The binder covers a patch of the molybdopterin synthase catalytic subunit from Planctomycetota where helices, strands and loops meet, mixing nonpolar and charged side chains. Every statement about binding here is drawn from predicted structures, and neither structures nor outcomes are measured.

Target sequence: MAERWEPVEVQVRDGPLDGARVDSWRPEGAGAVVVFEGIVRSEEDGRPIEGLEYEAYEPMAGRQMERICRELIDRYGLIAMRVAHSRGLVPVGACSFRLWVASAHRKEALQAMDAFIDMLKQDVPIWKRAVRVG

The starting design is a helical minibinder of 93 residues: SDEAEENRKLMREFFSALGSAAGPNKREARRRAVELLWEGYEAFLETGEFDPAVFDEIAADFPGDEEARRIIRKMKEKQESGGFEELLRAFDQ

This is the structural model for those sequences.
Amino acid sequence: MAERWEPVEVQVRDGPLDGARVDSWRPEGAGAVVVFEGIVRSEEDGRPIEGLEYEAYEPMAGRQMERICRELIDRYGLIAMRVAHSRGLVPVGACSFRLWVASAHRKEALQAMDAFIDMLKQDVPIWKRAVRVG
Amino acid sequence: SDEAEENRKLMREFFSALGSAAGPNKREARRRAVELLWEGYEAFLETGEFDPAVFDEIAADFPGDEEARRIIRKMKEKQESGGFEELLRAFDQ
């Protein structure tokens, strides 16, 4: 254990992310901490679903998310980013993705959050499929 | 640079094609494609060469998917000119 906190933390976990999203993660110098949660909704493409199953292929998925974090920290002058993404089955109502961004001010954190989500969909080998009601 | 941006765009097209693949074995084909790409990257770190024939192995798992096969061929052709080595190094920074 080298440091108390790191500028980039990425985790891929089997199953839904737990409800312990409330924490006191506040990197030194942060004037804003923004948290985004991706919650599985009860329908996709107008049809009811029971959940989403995520394919996430490690080690590449984690490495690509780390690269994106480093790029955005540099681009926007952020302080730190933390990412958690599910692999496997995530039922309706559960969290499959959580993104924390810490920065001096809110604007760059919000911009980086939006950019991360776009780059995640484009650059990371994570795919999802609906688990249909049956 | 413009070349680095082109390589990132082609990688995005590749992942998009994997995600859009059709066929009964598409999930296994995607898994194996990412596995082969990662193994090629590891070999590149050890030997200094990424063998473009990896893309032939990837394409073999997408029979009848002309769009996926077209993009995989573009990947192979780009690597035959040495174009992806810089992008591959960026996986670690």
């Amino acid at each position: 254990m080298a440091e108390r906190w790191e500028p980039v933390e990425v985790q891929v976990r089997d199953g839904p992310l737990d409800g312990a999203r409330v924490d006191s993660w506040r990197p030194e110098g942060a004037g804003a901490v923004v948290v985004f949660e991706g919650i599985v909704r009860s329908e996709e493409d107008g049809r009811p679903i029971e959940g989403l199953e995520y394919e996430a292929y490690e080690p590449m998925a984690g490495r690509q998310m780390e690269r994106i974090c480093r790029e955005l920290i540099d681009r926007y002058g952020l302080i730190a980013m933390r990412v958690a993404h599910s692999r496997g089955l995530v039922p309706v109502g559960a969290c499959s993705f959580r993104l924390w961004v810490a920065s001096a001010h809110r604007k760059e954190a919000l911009q980086a959050m939006d950019a991360f989500i776009d780059m995640l969909k484009q650059d990371v080998p994570i795919w999802k499929r609906a688990v249909r009601v049956g | 640079s413009d070349e680095a941006e082109e390589n990132r765009k082609l990688m995005r097209e590749f992942f998009s094609a994997l995600g859009s693949a059709a066929g009964p074995n598409k999930r296994e084909a995607r898994r194996r494609a990412v596995e082969l790409l990662w193994e090629g990257y590891e070999a590149f770190l050890e030997t200094g060469e990424f063998d473009p024939a990896v893309f032939d192995e990837i394409a073999a798992d997408f029979p009848g998917d002309e769009e996926a096969r077209r993009i995989i061929r573009k990947m192979k052709e780009k690597q035959e000119s040495g174009g992806f080595e810089e992008l591959l190094r960026a996986f670690d920074q």

On the target, helices supply P59, M60, R63, Q64, R67, E71, M119, Q122 and D123. Strands supply E53, E55, W127 and R129, and loops add Y57, V124 and P125. The binder faces this surface with helices 1, 2 and 5. Each mutant is made from the best design so far and compared with it.

## Mutant 1: F15L

F15L, in binder helix 1, is expected to enhance affinity. The phenylalanine lies against target M60, D123, P125 and W127, with a backbone hydrogen bond to W127. Leucine keeps D123 and W127, adds V124 and gives up the rest, including the hydrogen bond. A smaller hydrophobic side chain may sit more comfortably here, though the contacts alone do not explain the gain. F15L is carried forward.

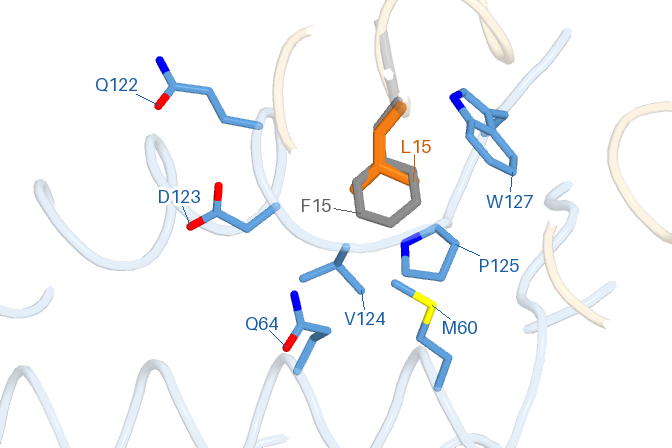
F15L with target M60, Q64, Q122, D123, V124, P125 and W127, showing the old side chain in gray, the new one in orange and target residues in blue. In every panel, a dashed line is a polar contact in that particular model; the discussion ignores those that don't recur across predictions.

## Mutant 2: V34A

With V34A in helix 2, predicted affinity decreases sharply. Valine nestles among target Y57, M60, P125 and W127, whereas alanine reaches only Y57. Binder R12 also loses its hydrogen bond to target Q122. Removing the valine's branches probably leaves this hydrophobic hollow underfilled.

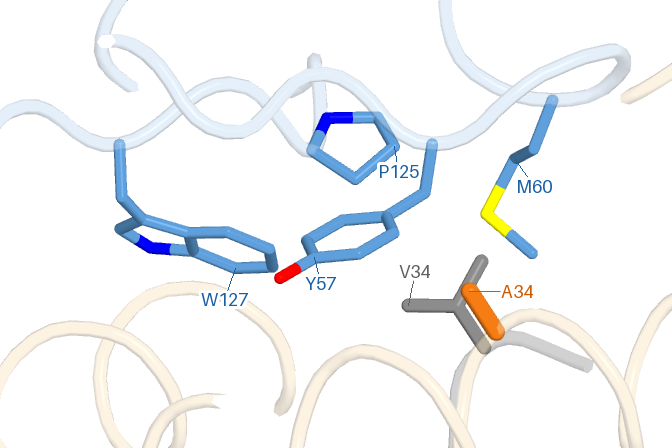
V34A among target Y57, M60, P125 and W127.

## Mutant 3: W38N

W38N, a turn further along helix 2, is predicted to be very harmful. Tryptophan spreads across target P59, M60 and R63. Asparagine retains P59 and hydrogen-bonds to the backbone of target E58, while binder F91 gains contact with target R67. These additions apparently cannot replace the broad nonpolar face of the indole ring.

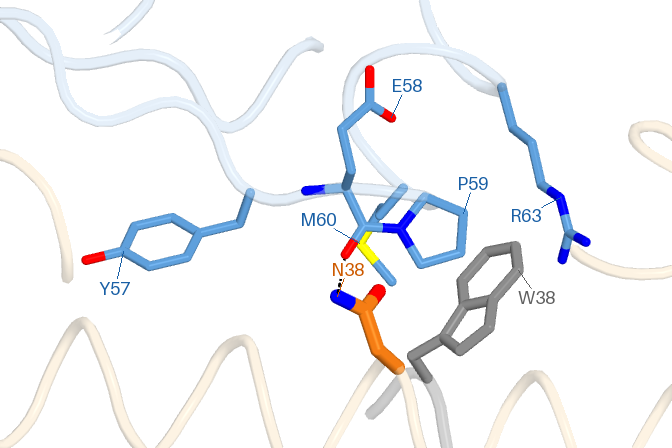
W38N beside target Y57, E58, P59, M60 and R63.

## Mutant 4: R30K

The helix 2 substitution R30K is expected to reduce affinity. Both side chains form a salt bridge with target E55 and lean on target W127, and binder L15 even gains contact with target M60. The contacts therefore do not account for the loss. Arginine's flat guanidinium group may suit the neighboring carboxylate and aromatic ring better than lysine's amine does.

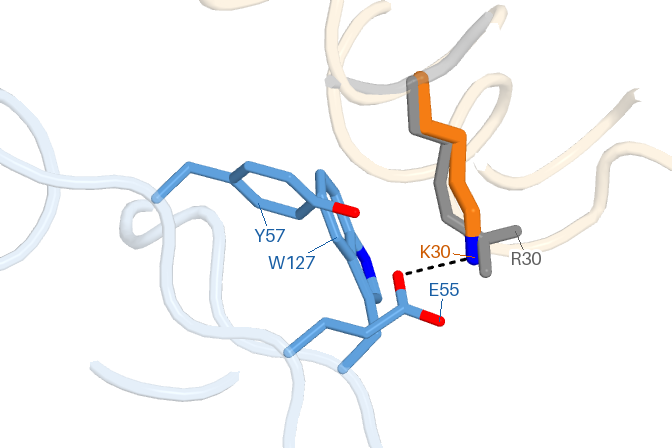
R30K with target E55, Y57 and W127.

## Mutant 5: R12D

R12D, in helix 1, makes the design much less likely to bind, by the model. Arginine rests against target Q122 and D123, hydrogen-bonding to the first and forming a salt bridge with the second. The mutant cannot be placed reliably on the target, so its contacts are unknown. A short, acidic aspartate would plausibly forfeit these bonds and repel D123.

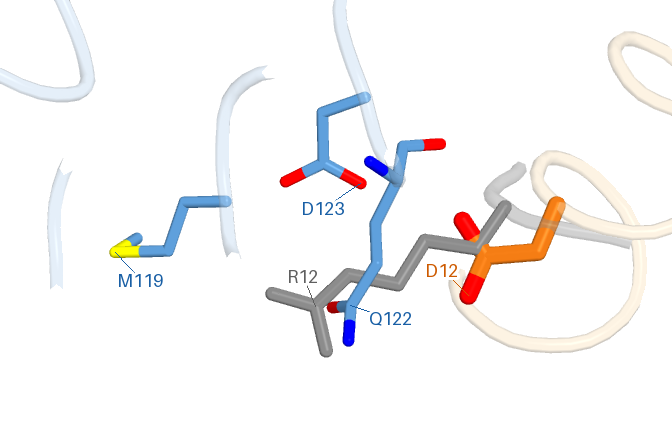
R12D near target M119, Q122 and D123.

## Mutant 6: L37K

Predicted affinity decreases greatly with L37K in helix 2. Leucine makes a hydrophobic contact with target M60, and the lysine mutant yields no dependable binding arrangement. One likely cause is the cost of pulling a charged amine out of water and setting it beside methionine.

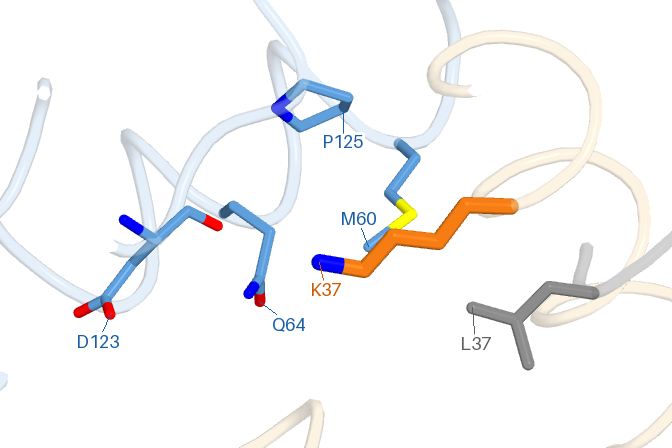
L37K laid onto the earlier design's pose, with target M60, Q64, D123 and P125.

## Mutant 7: W38D

W38D is expected to reduce affinity substantially. Aspartate stays in touch with target P59 and forms a salt bridge with target R63, as binder E42 now does too. The tryptophan's packing against target M60 and R63 is gone, however. As with asparagine, new polar interactions seem a poor trade for covering this surface.

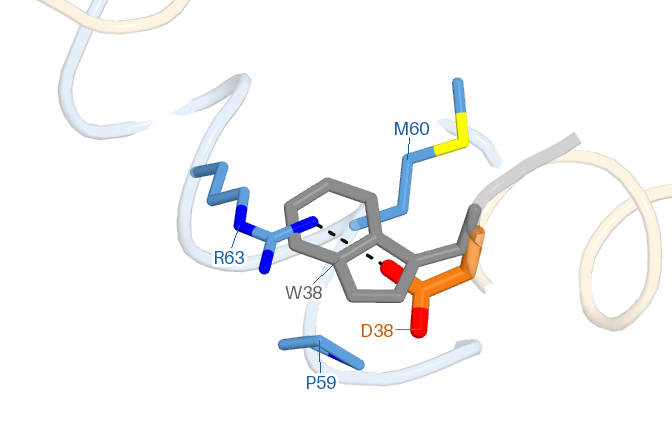
W38D with target P59, M60 and R63.

## Mutant 8: R12K

R12K is predicted to be strongly harmful. Lysine still touches target Q122 but makes neither the hydrogen bond to it nor the salt bridge with target D123, which pairs with binder R8 instead. Together with R12D, this suggests that positive charge alone is insufficient, and that the position depends on arginine's reach and its spread of hydrogen-bond donors.

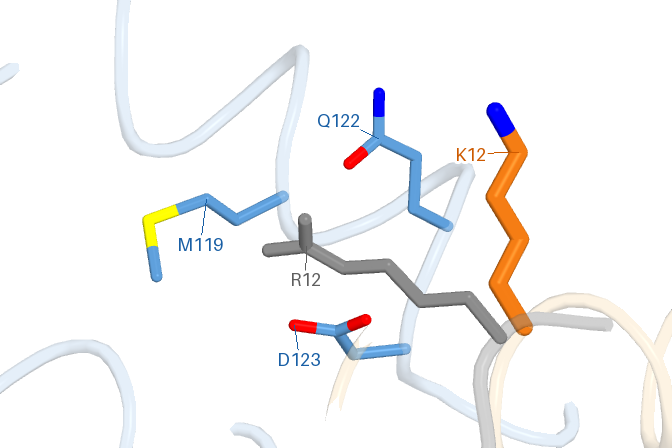
R12K beside target M119, Q122 and D123.

## Mutant 9: W38M

With W38M the design is less likely to bind, by the model. Methionine keeps target P59 and M60 but misses R63, and binder V34 loses contact with target P125. The penalty is smaller than for asparagine or aspartate. This ordering suggests that nonpolar contact with M60 recovers part of tryptophan's contribution, while the full effect needs its larger surface.

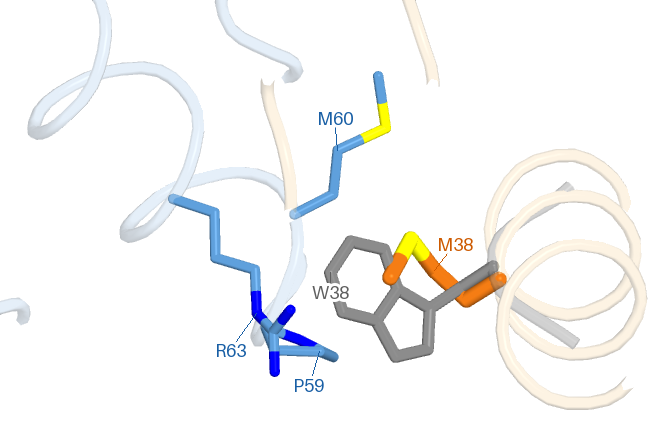
W38M next to target P59, M60 and R63.

## Mutant 10: R8L

R8L, in helix 1, leaves predicted affinity about the same. Arginine forms a salt bridge with target E71 but also sits near the positive charge of target R67. Leucine only grazes target D123, and binder R12 no longer packs closely against that residue. Losing an attraction and a repulsion together may roughly cancel. The substitution is not kept.

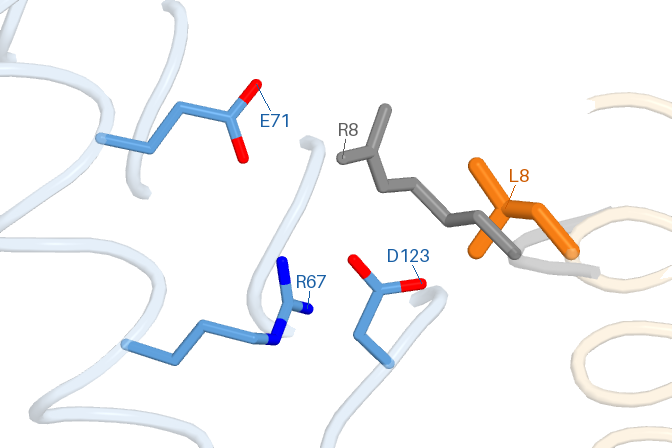
R8L with target R67, E71 and D123.

## Mutant 11: L15V

L15V is expected to reduce affinity by a wide margin. Valine holds on to target D123 and W127 but loses V124, and binder V34 loses target P125. Since leucine also outperforms phenylalanine, the site appears to favor a particular size and shape. Valine may be too short, and its beta branch is less well suited to a helix.

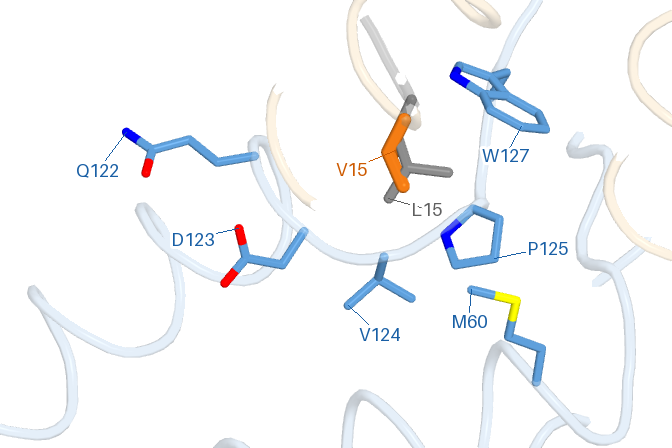
L15V among target M60, Q122, D123, V124, P125 and W127.

## Mutant 12: V34W

By the model, V34W is far less likely to bind. Valine fits among target Y57, M60, P125 and W127, but with tryptophan no trustworthy complex emerges. The indole is probably too bulky for the space. Taken with V34A, this points to a narrow size tolerance at the position.

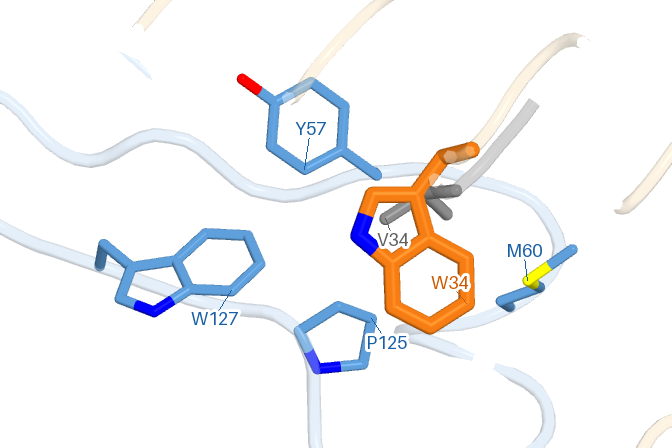
V34W with target Y57, M60, P125 and W127.

## Mutant 13: A90F

With A90F in helix 5, predicted affinity increases. Alanine only brushes target R67 and R70. Phenylalanine settles against target Q64 and D123, and the position gains backbone-mediated hydrogen bonds with Q64 and R67. Elsewhere, binder L15 picks up target M60 and binder F91 lets go of target Q64. The ring may fill unused space and adjust how helix 5 sits. A90F is carried forward, making F15L/A90F the best design so far.

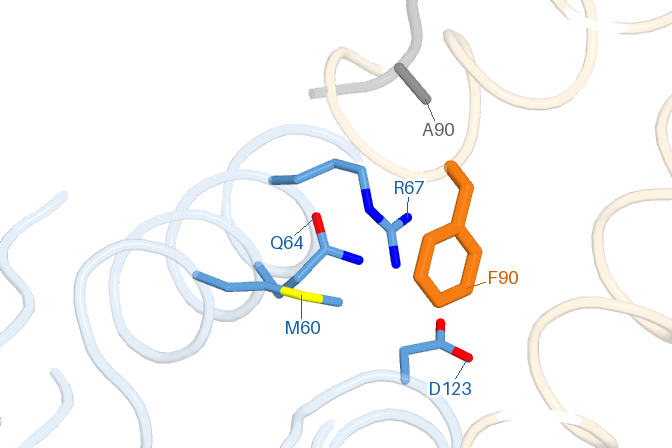
A90F with target M60, Q64, R67 and D123, the old binder laid onto the new pose.

## Mutant 14: K78R

K78R, in helix 4, is predicted to be harmless, with no clear benefit. Neither lysine nor arginine makes lasting contact with the target, and the charge is preserved, which fits a neutral result. The binder keeps K78.

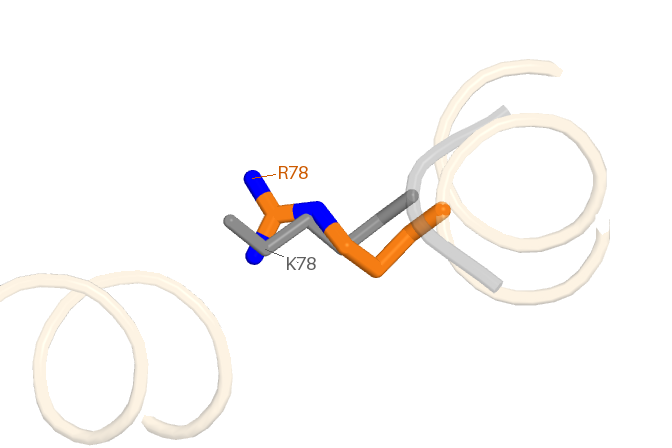
K78R, with no target residue close enough to be drawn.

## Mutant 15: E13Q

Predicted affinity is essentially unchanged by E13Q in helix 1. Although the position adjoins binder R12, neither glutamate nor glutamine engages the target consistently, so its charge seems to matter little to the interface. The substitution is not retained.

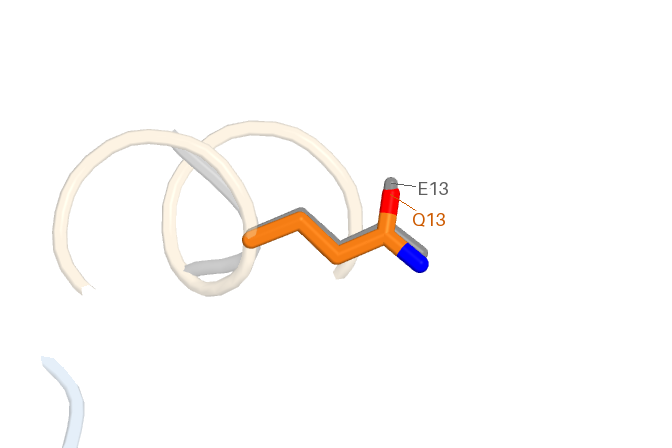
E13Q, with no target residue near enough to appear.

## Mutant 16: R31I

R31I, in helix 2, is predicted to be very harmful. Both side chains lie against target Y57, and the one visible difference is that binder L15 loses target M60. That hardly explains so large a drop. Isoleucine, branched close to the backbone, may meet the tyrosine differently from the long, flexible arginine and shift the binder.

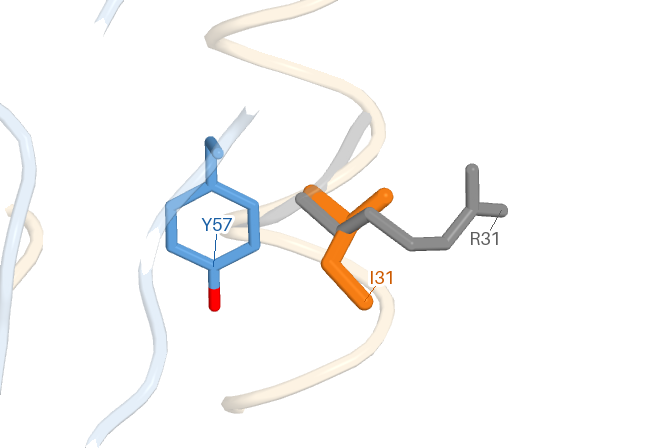
R31I beside target Y57.

## The final design

The best design overall is F15L/A90F. Its modelled interface is confident, and its predicted affinity is far higher than that of the starting design.

Final sequence: SDEAEENRKLMREFLSALGSAAGPNKREARRRAVELLWEGYEAFLETGEFDPAVFDEIAADFPGDEEARRIIRKMKEKQESGGFEELLRFFDQ

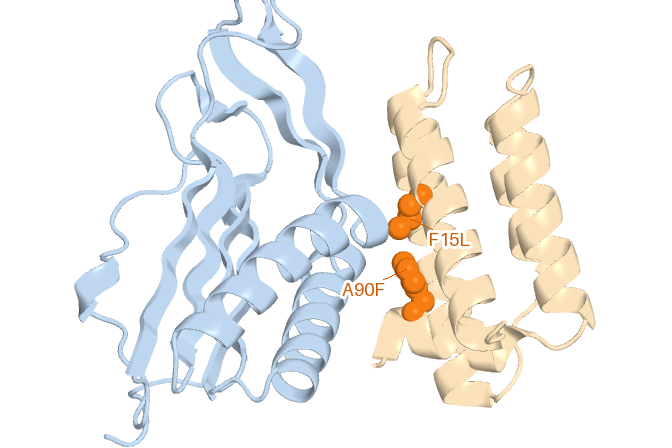
The whole final complex, with the target in pale blue, the binder in pale orange and the side chains changed by F15L/A90F as orange spheres.

## What this target wants from a binder

The predictions favor a closely fitted hydrophobic center over target Y57, P59, M60, P125 and W127. Among the side chains tried, the binder does best with leucine at 15, valine at 34 and tryptophan at 38. Phenylalanine at 90 extends the interface across target Q64 and D123. Leucine is also preferred to lysine at binder position 37, although it is not among the final design's contacts.

Around this center, the predictions favor arginine at binder position 12 for target Q122 and D123, at 30 for target E55 and W127, and at 31 against target Y57. Binder L18, R27, Y41, F91 and D92 also meet the target in the final model, but their importance is untested. The substitutions tried at binder positions 8, 13 and 78 make little difference.

The changes to avoid, by the model, are shrinking or greatly enlarging binder V34, shortening L15 to valine, putting lysine at 37, and trading W38 for a smaller side chain, especially a polar one. Lysine is a poor stand-in for arginine at 12 and 30, and aspartate at 12 and isoleucine at 31 are both expected to reduce affinity sharply.